Our target is a zinc-ribbon domain-containing protein from Eubacteriales, and the sequence we have may be just one domain of it. The site is a long helical surface, where hydrophobic side chains give way to more polar and charged ones toward one end.

Here is the target: MALIDDLKKATKNIAQKTGELVEISKLNLSISQEKDKVEKLYAEIGKAVYEQYKAGNDVGFSDKCAAIAEIENKIEELQQKIRELRNVKKCPSCGAEVEADTVYCPKCGTKQ

And here is the starting binder, a 63-residue miniprotein: SPSLAETMEYNRQLERIQRRLIRINAAVEAGGETPRERRENPERPRRLLREVEELQREFRALQ

In silico complex, binder last:
């Protein structure tokens, strides 16, 4: 009786952690895909600038830069969701991950 | 209520799924996110995402 109850409790904890891992894995892979999109836009900007250079023209590329900024905002949203799932926060001074209830950053010493 | 044998089988299936997810997350973190690595392996994130979606389906089937 006590053995099966202990096993059932452990199994429920594993199931909860497994569900959290699924979500974290999907978010991390989505972040990787968004970064691939940024890399492709960098290549498009370079090609467009070079084609205009060959033609002797100076052209703006603000539309593509705006698209990059939007994608970087999306990446930060996904990273914030991951931090919330892990119950951590980012130190505003050095960027280290710390537990959500941390008072002083263990890396740089800044009060949270 | 489930028997001991049923609970052990359910736990074993959950642990298999969890181990695969842990390996996928470690692979993403260990591979870094350099622009060069992403360019040389463009199918890797999509392939890994398909594996996670399969594992999610397996996990939901156990629920």
């Amino acid at each position: 009786m006590a053995l099966i109850d202990d096993l059932k409790k452990a199994t429920k904890n594993i199931a909860q952690k497994t569900g959290e891992l699924v979500e974290i894995s999907k978010l991390n892979l989505s972040i990787s895909q968004e970064k691939d999109k940024v890399e492709k836009l960098y290549a498009e900007i370079g090609k467009a600038v070079y084609e205009q250079y060959k033609a002797g023209n100076d052209v703006g590329f603000s539309d593509k830069c705006a698209a990059i900024a939007e994608i970087e905002n999306k990446i930060e949203e996904l990273q914030q969701k991951i931090r919330e799932l892990r119950n951590v926060k980012k130190c505003p001074s050095c960027g280290a991950e710390v537990e959500a209830d941390t008072v002083y950053c263990p890396k740089c010493g800044t009060k949270q | 209520s489930p028997s001991l044998a049923e609970t052990m089988e359910y736990n074993r299936q959950l642990e298999r799924i969890q181990r695969r997810l842990i390996r996928i997350n470690a692979a993403v973190e260990a591979g870094g996110e350099t622009p060069r690595e992403r360019r040389e392996n463009p199918e890797r994130p999509r392939r890994l995402l398909r594996e996670v979606e399969e594992l999610q389906r397996e996990f939901r089937a156990l629920q």

Every structure and binding effect we discuss comes from computation, with nothing measured at the bench.

The binder lays two helices against the site. The first runs along the target's Leu7, Thr11, Ile14 and Leu21. The second meets the target's Val22 and Leu29 and reaches its acidic Asp36 and Glu39. We compare each design with the parent sequence, meaning the best one so far.

## Design 1: E33M

So here's the deal with the E33M variant: it is predicted to bind the target worse. The binder's Glu33 sits in a loop and has no lasting contact with the target, yet with methionine there, the complex can't be placed with confidence. The contacts don't explain this, and the parent stays.

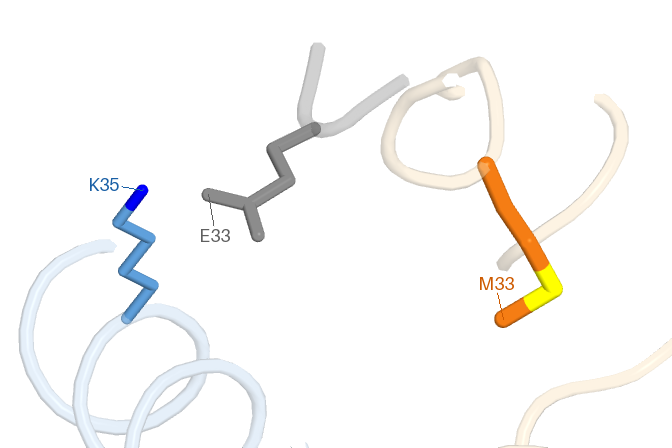
E33M overlaid on the parent's pose near target Lys35, with the old side chain gray, the new one orange and target residues blue, as in all the close-ups. Only one of the repeated predictions is pictured each time, with dashes for its possible hydrogen bonds; a bond that most other predictions lack is treated as absent in the text.

## Design 2: L21E/R46N

As a result of L21E/R46N, predicted affinity is neither gained nor lost to any real degree. The pose does change. The binder's Leu21, in the first helix, lies against target Leu21 and Val22, whereas the glutamate meets Ile14 and Ala15. In the second helix, Arg46 grazes target Gln33, and asparagine has no regular partner. With the binder sitting differently, we can't conclude that the original site accepts a charge. We keep the parent.

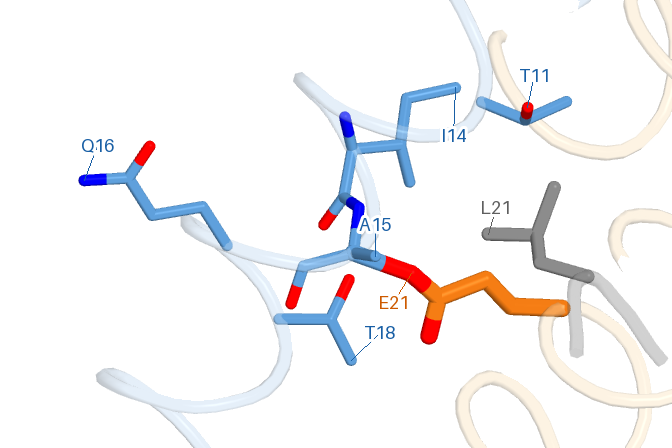
L21E, with the old binder overlaid on the new pose, beside target Ile14, Ala15 and Thr18.

## Design 3: V52A

Due to V52A, the modelled interaction is reinforced. Valine, in the second helix, rests against target Ser25 and Leu29, while alanine only brushes Ser25.

The binder's Asn25 trades its hydrogen bond to target Ser25 for one to the Leu21 backbone and picks up Ile24. Binder Glu29 settles against target Asn28, although binder Arg38 loses Asp36 and Glu39. Perhaps the smaller side chain lets the helices seat more comfortably. We carry V52A forward.

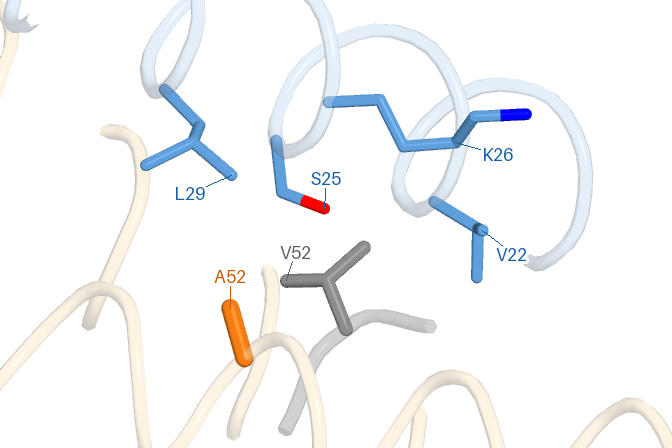
V52A beside target Val22, Ser25, Lys26 and Leu29.

## Design 4: E29F

The predicted outcome of E29F is a less stable complex. In the parent, Glu29 on the binder's first helix hydrogen-bonds to target Asn28 and forms a salt bridge with Arg86. Phenylalanine can supply neither, and no reliable pose emerges. Losing those polar partners is a plausible cause, and we set this replacement aside.

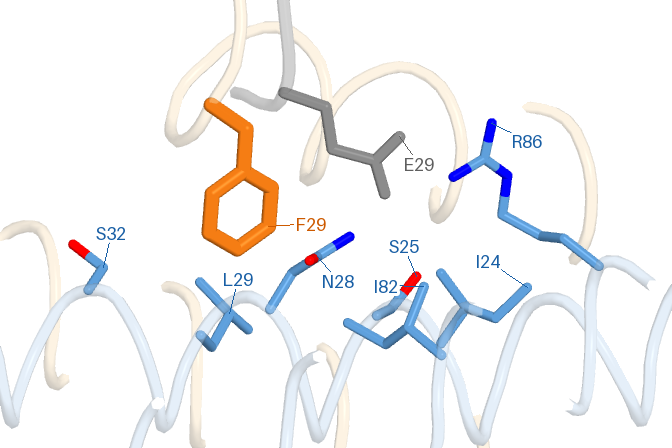
E29F among target residues including Asn28, Ile82 and Arg86.

## Design 5: E53Y

Per the model, E53Y probably impairs recognition of the target, and severely. Glu53, in the binder's second helix, only skims target Leu29. With tyrosine, the binder's placement becomes uncertain. The ring may be hard to accommodate, but so light a contact doesn't account for so large a loss. The parent stands.

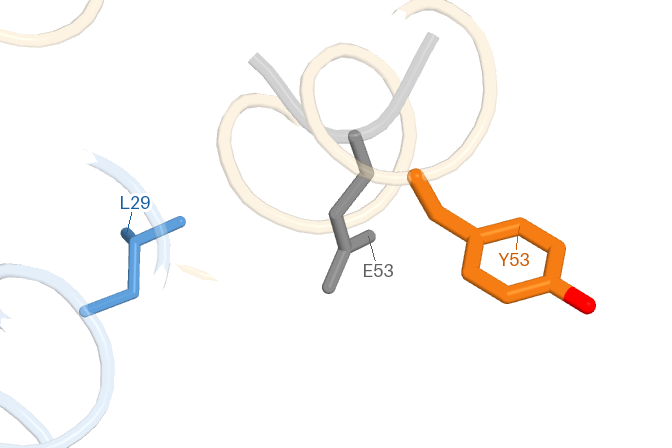
E53Y next to target Leu29.

## Design 6: L14I/E29M

The L14I/E29M variant is predicted to bind much worse, and it has no dependable pose. In the parent's first helix, Leu14 leans on target Ala15. Isoleucine keeps the hydrophobicity but branches closer to the backbone. Methionine at 29, like phenylalanine, can't reproduce glutamate's bonds to target Asn28 and Arg86. We can't divide the blame, and we keep neither.

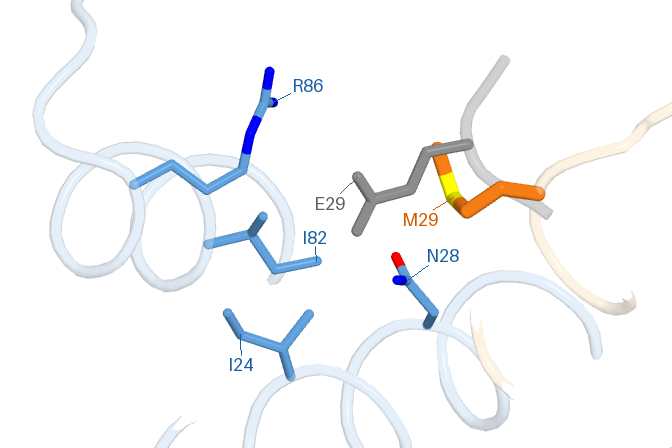
E29M beside target Ile24, Asn28, Ile82 and Arg86.

## Design 7: P45T

As a result of P45T, predicted affinity is gained. Proline and threonine at this second-helix position both touch target Ser32 only lightly. Nearby salt bridges rearrange: binder Arg38 switches from target Asp36 to Glu39, and binder Arg39 lets go of Glu39.

Those contacts offer no clear explanation. Threonine has the backbone NH that proline lacks, so the helix may be freer to adjust. The parent sequence is now V52A/P45T.

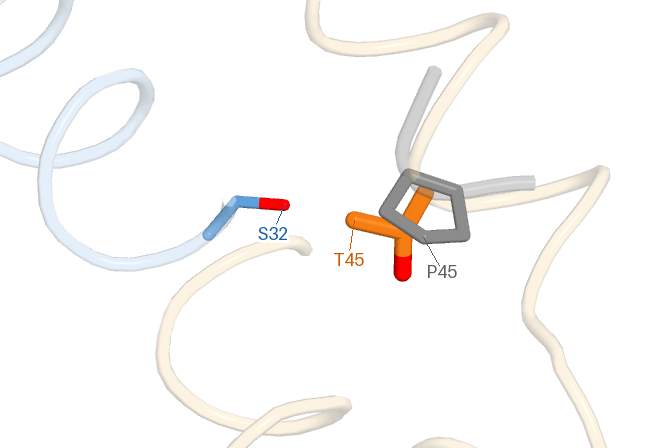
P45T next to target Ser32.

## Design 8: N25Y

Due to N25Y, the modelled interaction is badly undermined. The binder's Asn25, in the first helix, fits against target Ile24 and Ser25 and hydrogen-bonds to the backbone of Leu21. Tyrosine leaves us without a trustworthy pose. A compact amide seems to suit this close approach, where a large ring may not fit. Asparagine stays.

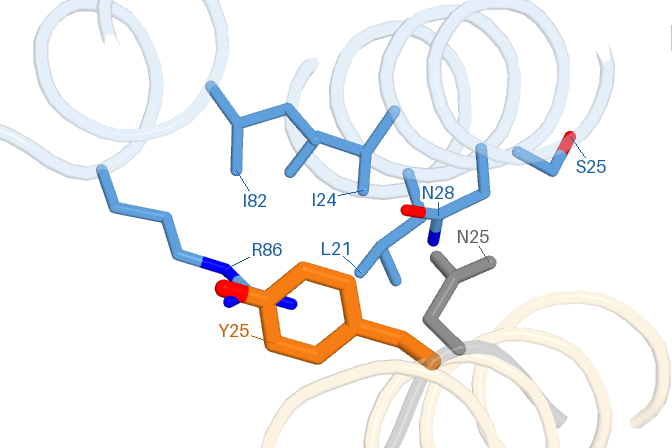
N25Y overlaid on the parent's pose, near target Leu21, Ile24, Ser25 and Asn28.

## Design 9: E29W/E53M

In the model, E29W/E53M destabilizes the complex. Tryptophan gives up glutamate's bonds to target Asn28 and Arg86 and finds no stable contact. Methionine at 53 broadens the glutamate's contact with target Leu29 to include Ser25 and Lys26.

Elsewhere, binder Arg46 gains a salt bridge to target Asp36, while binder Ile17 and Gln18 lose Thr18 and Leu21, respectively. The new contacts apparently don't cover the losses, so the parent remains.

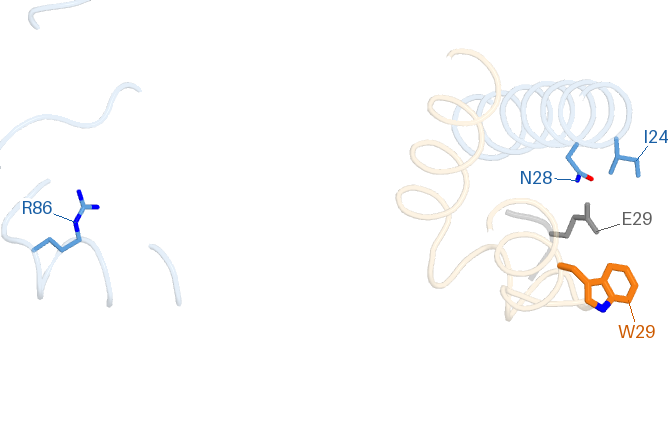
E29W beside target Ile24, Asn28 and Arg86.

## Design 10: E15M/A52R

Per the model, E15M/A52R probably impairs recognition a great deal. In the parent, first-helix Glu15 lies against target Ile14, and Ala52 just reaches Ser25. The variant has no convincing pose. Methionine seems a reasonable neighbor for isoleucine, whereas arginine puts bulk and charge where trimming helped. That makes arginine the suspect, though the pair can't prove it. Neither is retained.

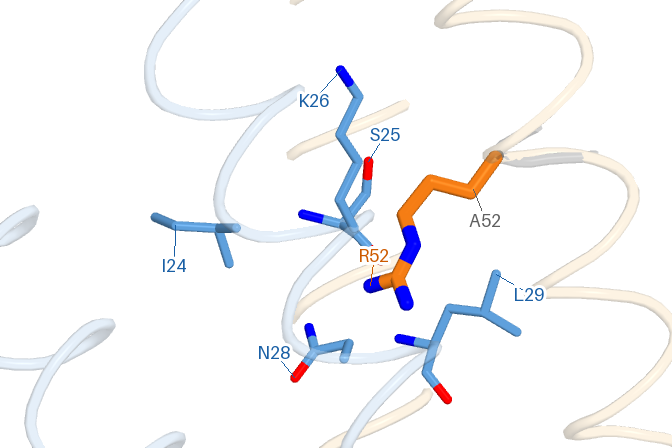
A52R overlaid on the parent's pose, near target Ser25, Lys26 and Leu29.

## Design 11: E53R

Here's the deal with E53R: predicted binding is far worse. The parent's Glu53 rests on target Leu29, but arginine holds no consistent contact. Binder Arg38 also leaves target Lys35 and loses its salt bridge to Glu39. Reversing the charge could be unwelcome near target Lys26, but that wouldn't by itself explain the tyrosine result, so the cause remains open. We keep glutamate.

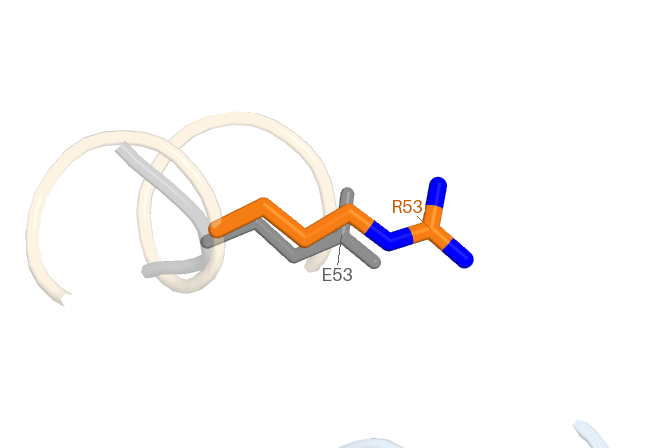
E53R, with the old binder overlaid on the new pose and no target residue close enough to draw.

## Design 12: E29W

As a result of E29W alone, predicted affinity is lost. Again, the bonds to target Asn28 and Arg86 vanish and tryptophan finds no partner. Binder Arg38 also disengages from Lys35 and Glu39. So this replacement hurts without E53M, and every hydrophobic residue tried at 29 fits the inference that the site wants a polar, acidic group. The parent is unchanged.

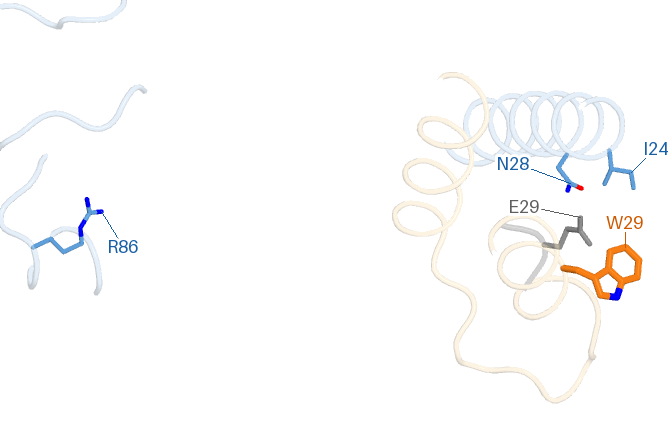
E29W as a single replacement, beside target Ile24, Asn28 and Arg86.

## Design 13: E15A/F59M

Due to E15A/F59M, the computed interaction is greatly weakened. Alanine at 15 keeps only a trace of the contact with target Ile14. Late in the second helix, Phe59 covers target Thr18, Gly19 and Val22, while methionine retains just Thr18. Binder Gln56 also loses its hydrogen bond to Ser25 and its contact with Lys26. Both replacements reduce packing, so either could be responsible, and both are dropped.

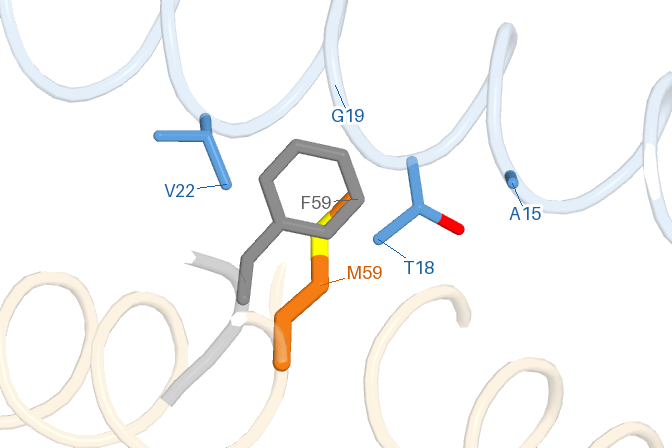
F59M beside target Ala15, Thr18, Gly19 and Val22.

## Design 14: S3I/L4W

The outcome of S3I/L4W is a complex of about the same predicted stability. In the binder's opening loop, Ser3 grazes target Ile4, and isoleucine adds a faint touch of Lys8. At the start of the first helix, tryptophan spreads over target Leu3, Ile4 and Leu7, where leucine meets Ile4. Extra hydrophobic contact at this tip seems to buy little, so we stay with the parent.

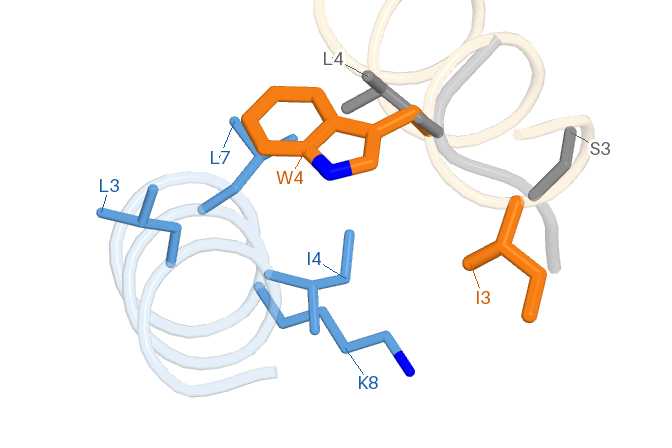
L4W and S3I beside target Leu3, Ile4, Leu7 and Lys8.

## Design 15: E15L/P42Q

Per the model, E15L/P42Q probably enhances recognition. Leucine keeps position 15 against target Ile14, now with a nonpolar side chain to match. In the second helix, Pro42 has no persistent contact, while glutamine reaches target Leu29 and Ser32 and hydrogen-bonds to Asp36.

The pose shifts as well. Binder Leu4 moves from target Ile4 to Leu7, binder Asn11 gains Ile14, and binder Gln18 hydrogen-bonds to the Ile14 backbone. Binder Leu14 and Ile17 release Ala15 and Thr18. Both replacements make chemical sense, but we can't credit either alone. Both join the parent sequence.

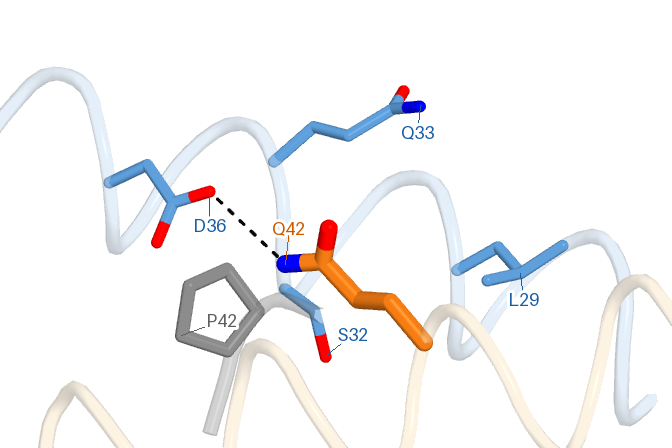
P42Q, with the old binder overlaid on the new pose, beside target Leu29, Ser32, Gln33 and Asp36.

## Design 16: L21Y

The L21Y variant is expected to bind the target worse. The binder's Leu21 meets the target's Leu21, and tyrosine extends that contact to Val22 and Ser25. Meanwhile, binder Leu49 moves from target Val22 to Lys26, and binder Thr45 picks up Ser25. The ring may be nudging the second helix out of place, so touching more needn't mean fitting better. Leucine stays.

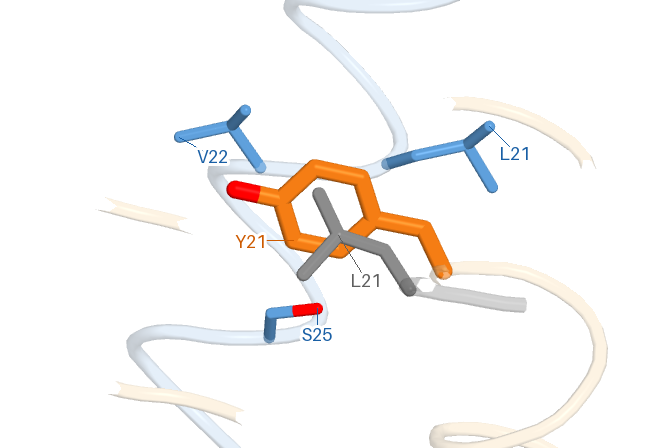
L21Y beside target Leu21, Val22 and Ser25.

## Design 17: Q18W/R38A

As a result of Q18W/R38A, a great deal of predicted affinity is lost. First-helix Gln18 hydrogen-bonds to target Thr18 and the Ile14 backbone while lying along Lys17 and Leu21. Tryptophan keeps only the contacts with Lys17 and Leu21.

Second-helix Arg38 lies against target Ser32 and Lys35 and pairs with Asp36, whereas alanine merely brushes Ser32. Polar interactions disappear from both helices together, so we can't say which matters more. Neither replacement goes forward.

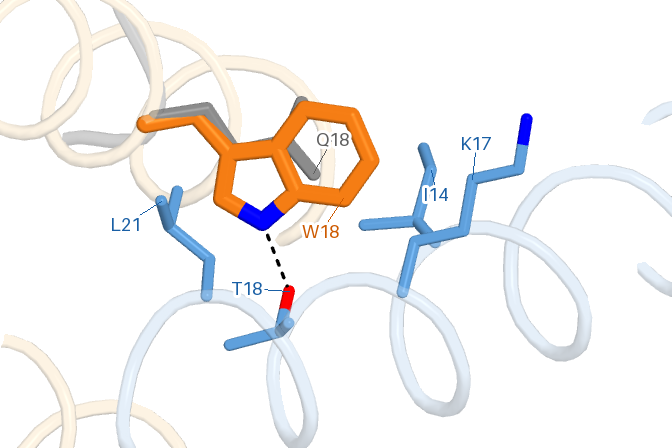
Q18W beside target Ile14, Lys17, Thr18 and Leu21.

## Design 18: Q18T

Due to Q18T, the predicted interaction is undermined. Threonine retains the contact with target Leu21 but loses glutamine's hydrogen bonds, and binder Leu14 moving against target Thr18 doesn't make up for it. Taken with the tryptophan design, this suggests that position 18 needs both reach and an amide. We keep glutamine.

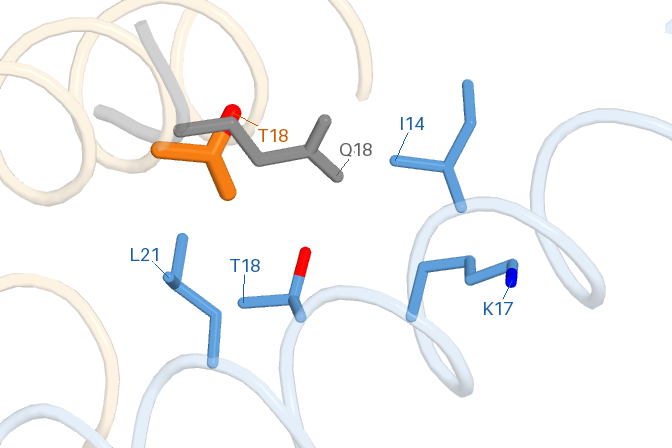
Q18T beside target Ile14, Lys17, Thr18 and Leu21.

The best design overall therefore carries E15L/P42Q/P45T/V52A. It is predicted to bind far better than the starting binder, and its interface is modelled with confidence.

Here is its sequence: SPSLAETMEYNRQLLRIQRRLIRINAAVEAGGETPRERRENQERTRRLLREAEELQREFRALQ

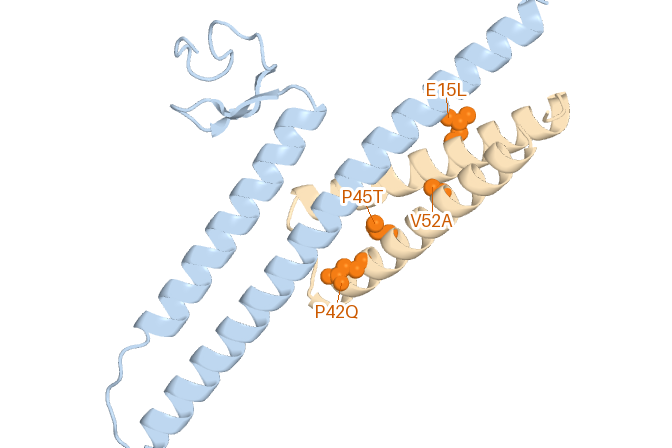
The final complex, with the target pale blue, the binder pale orange and the side chains that differ from the start as orange spheres.

So what does this target want? The predictions favor a first helix that follows the target's hydrophobic stripe, with binder Leu4 and Met8 on Leu7, Leu14 and Leu15 on Ile14, and Leu21 and Ile22 on the target's Leu21. Among these sit polar anchors: a long amide at binder position 18 for Thr18 and the Ile14 backbone, a compact amide at 25 for Ser25 and Asn28, and an acid at 29 for Asn28 and Arg86.

On the second helix, they favor a small residue at 52 and threonine over proline at 45, which ends up against target Leu29. Binder Arg38 and Gln42 engage target Asp36, and Phe59 finishes against Thr11, though these positions, like 15, were changed only in pairs.

They disfavor aromatic rings at binder positions 21, 25, 29 and 53, arginine at 53, methionine at 33, and a shorter side chain at 18. Above all, the predictions favor keeping the polar anchors over trading them for hydrophobic bulk.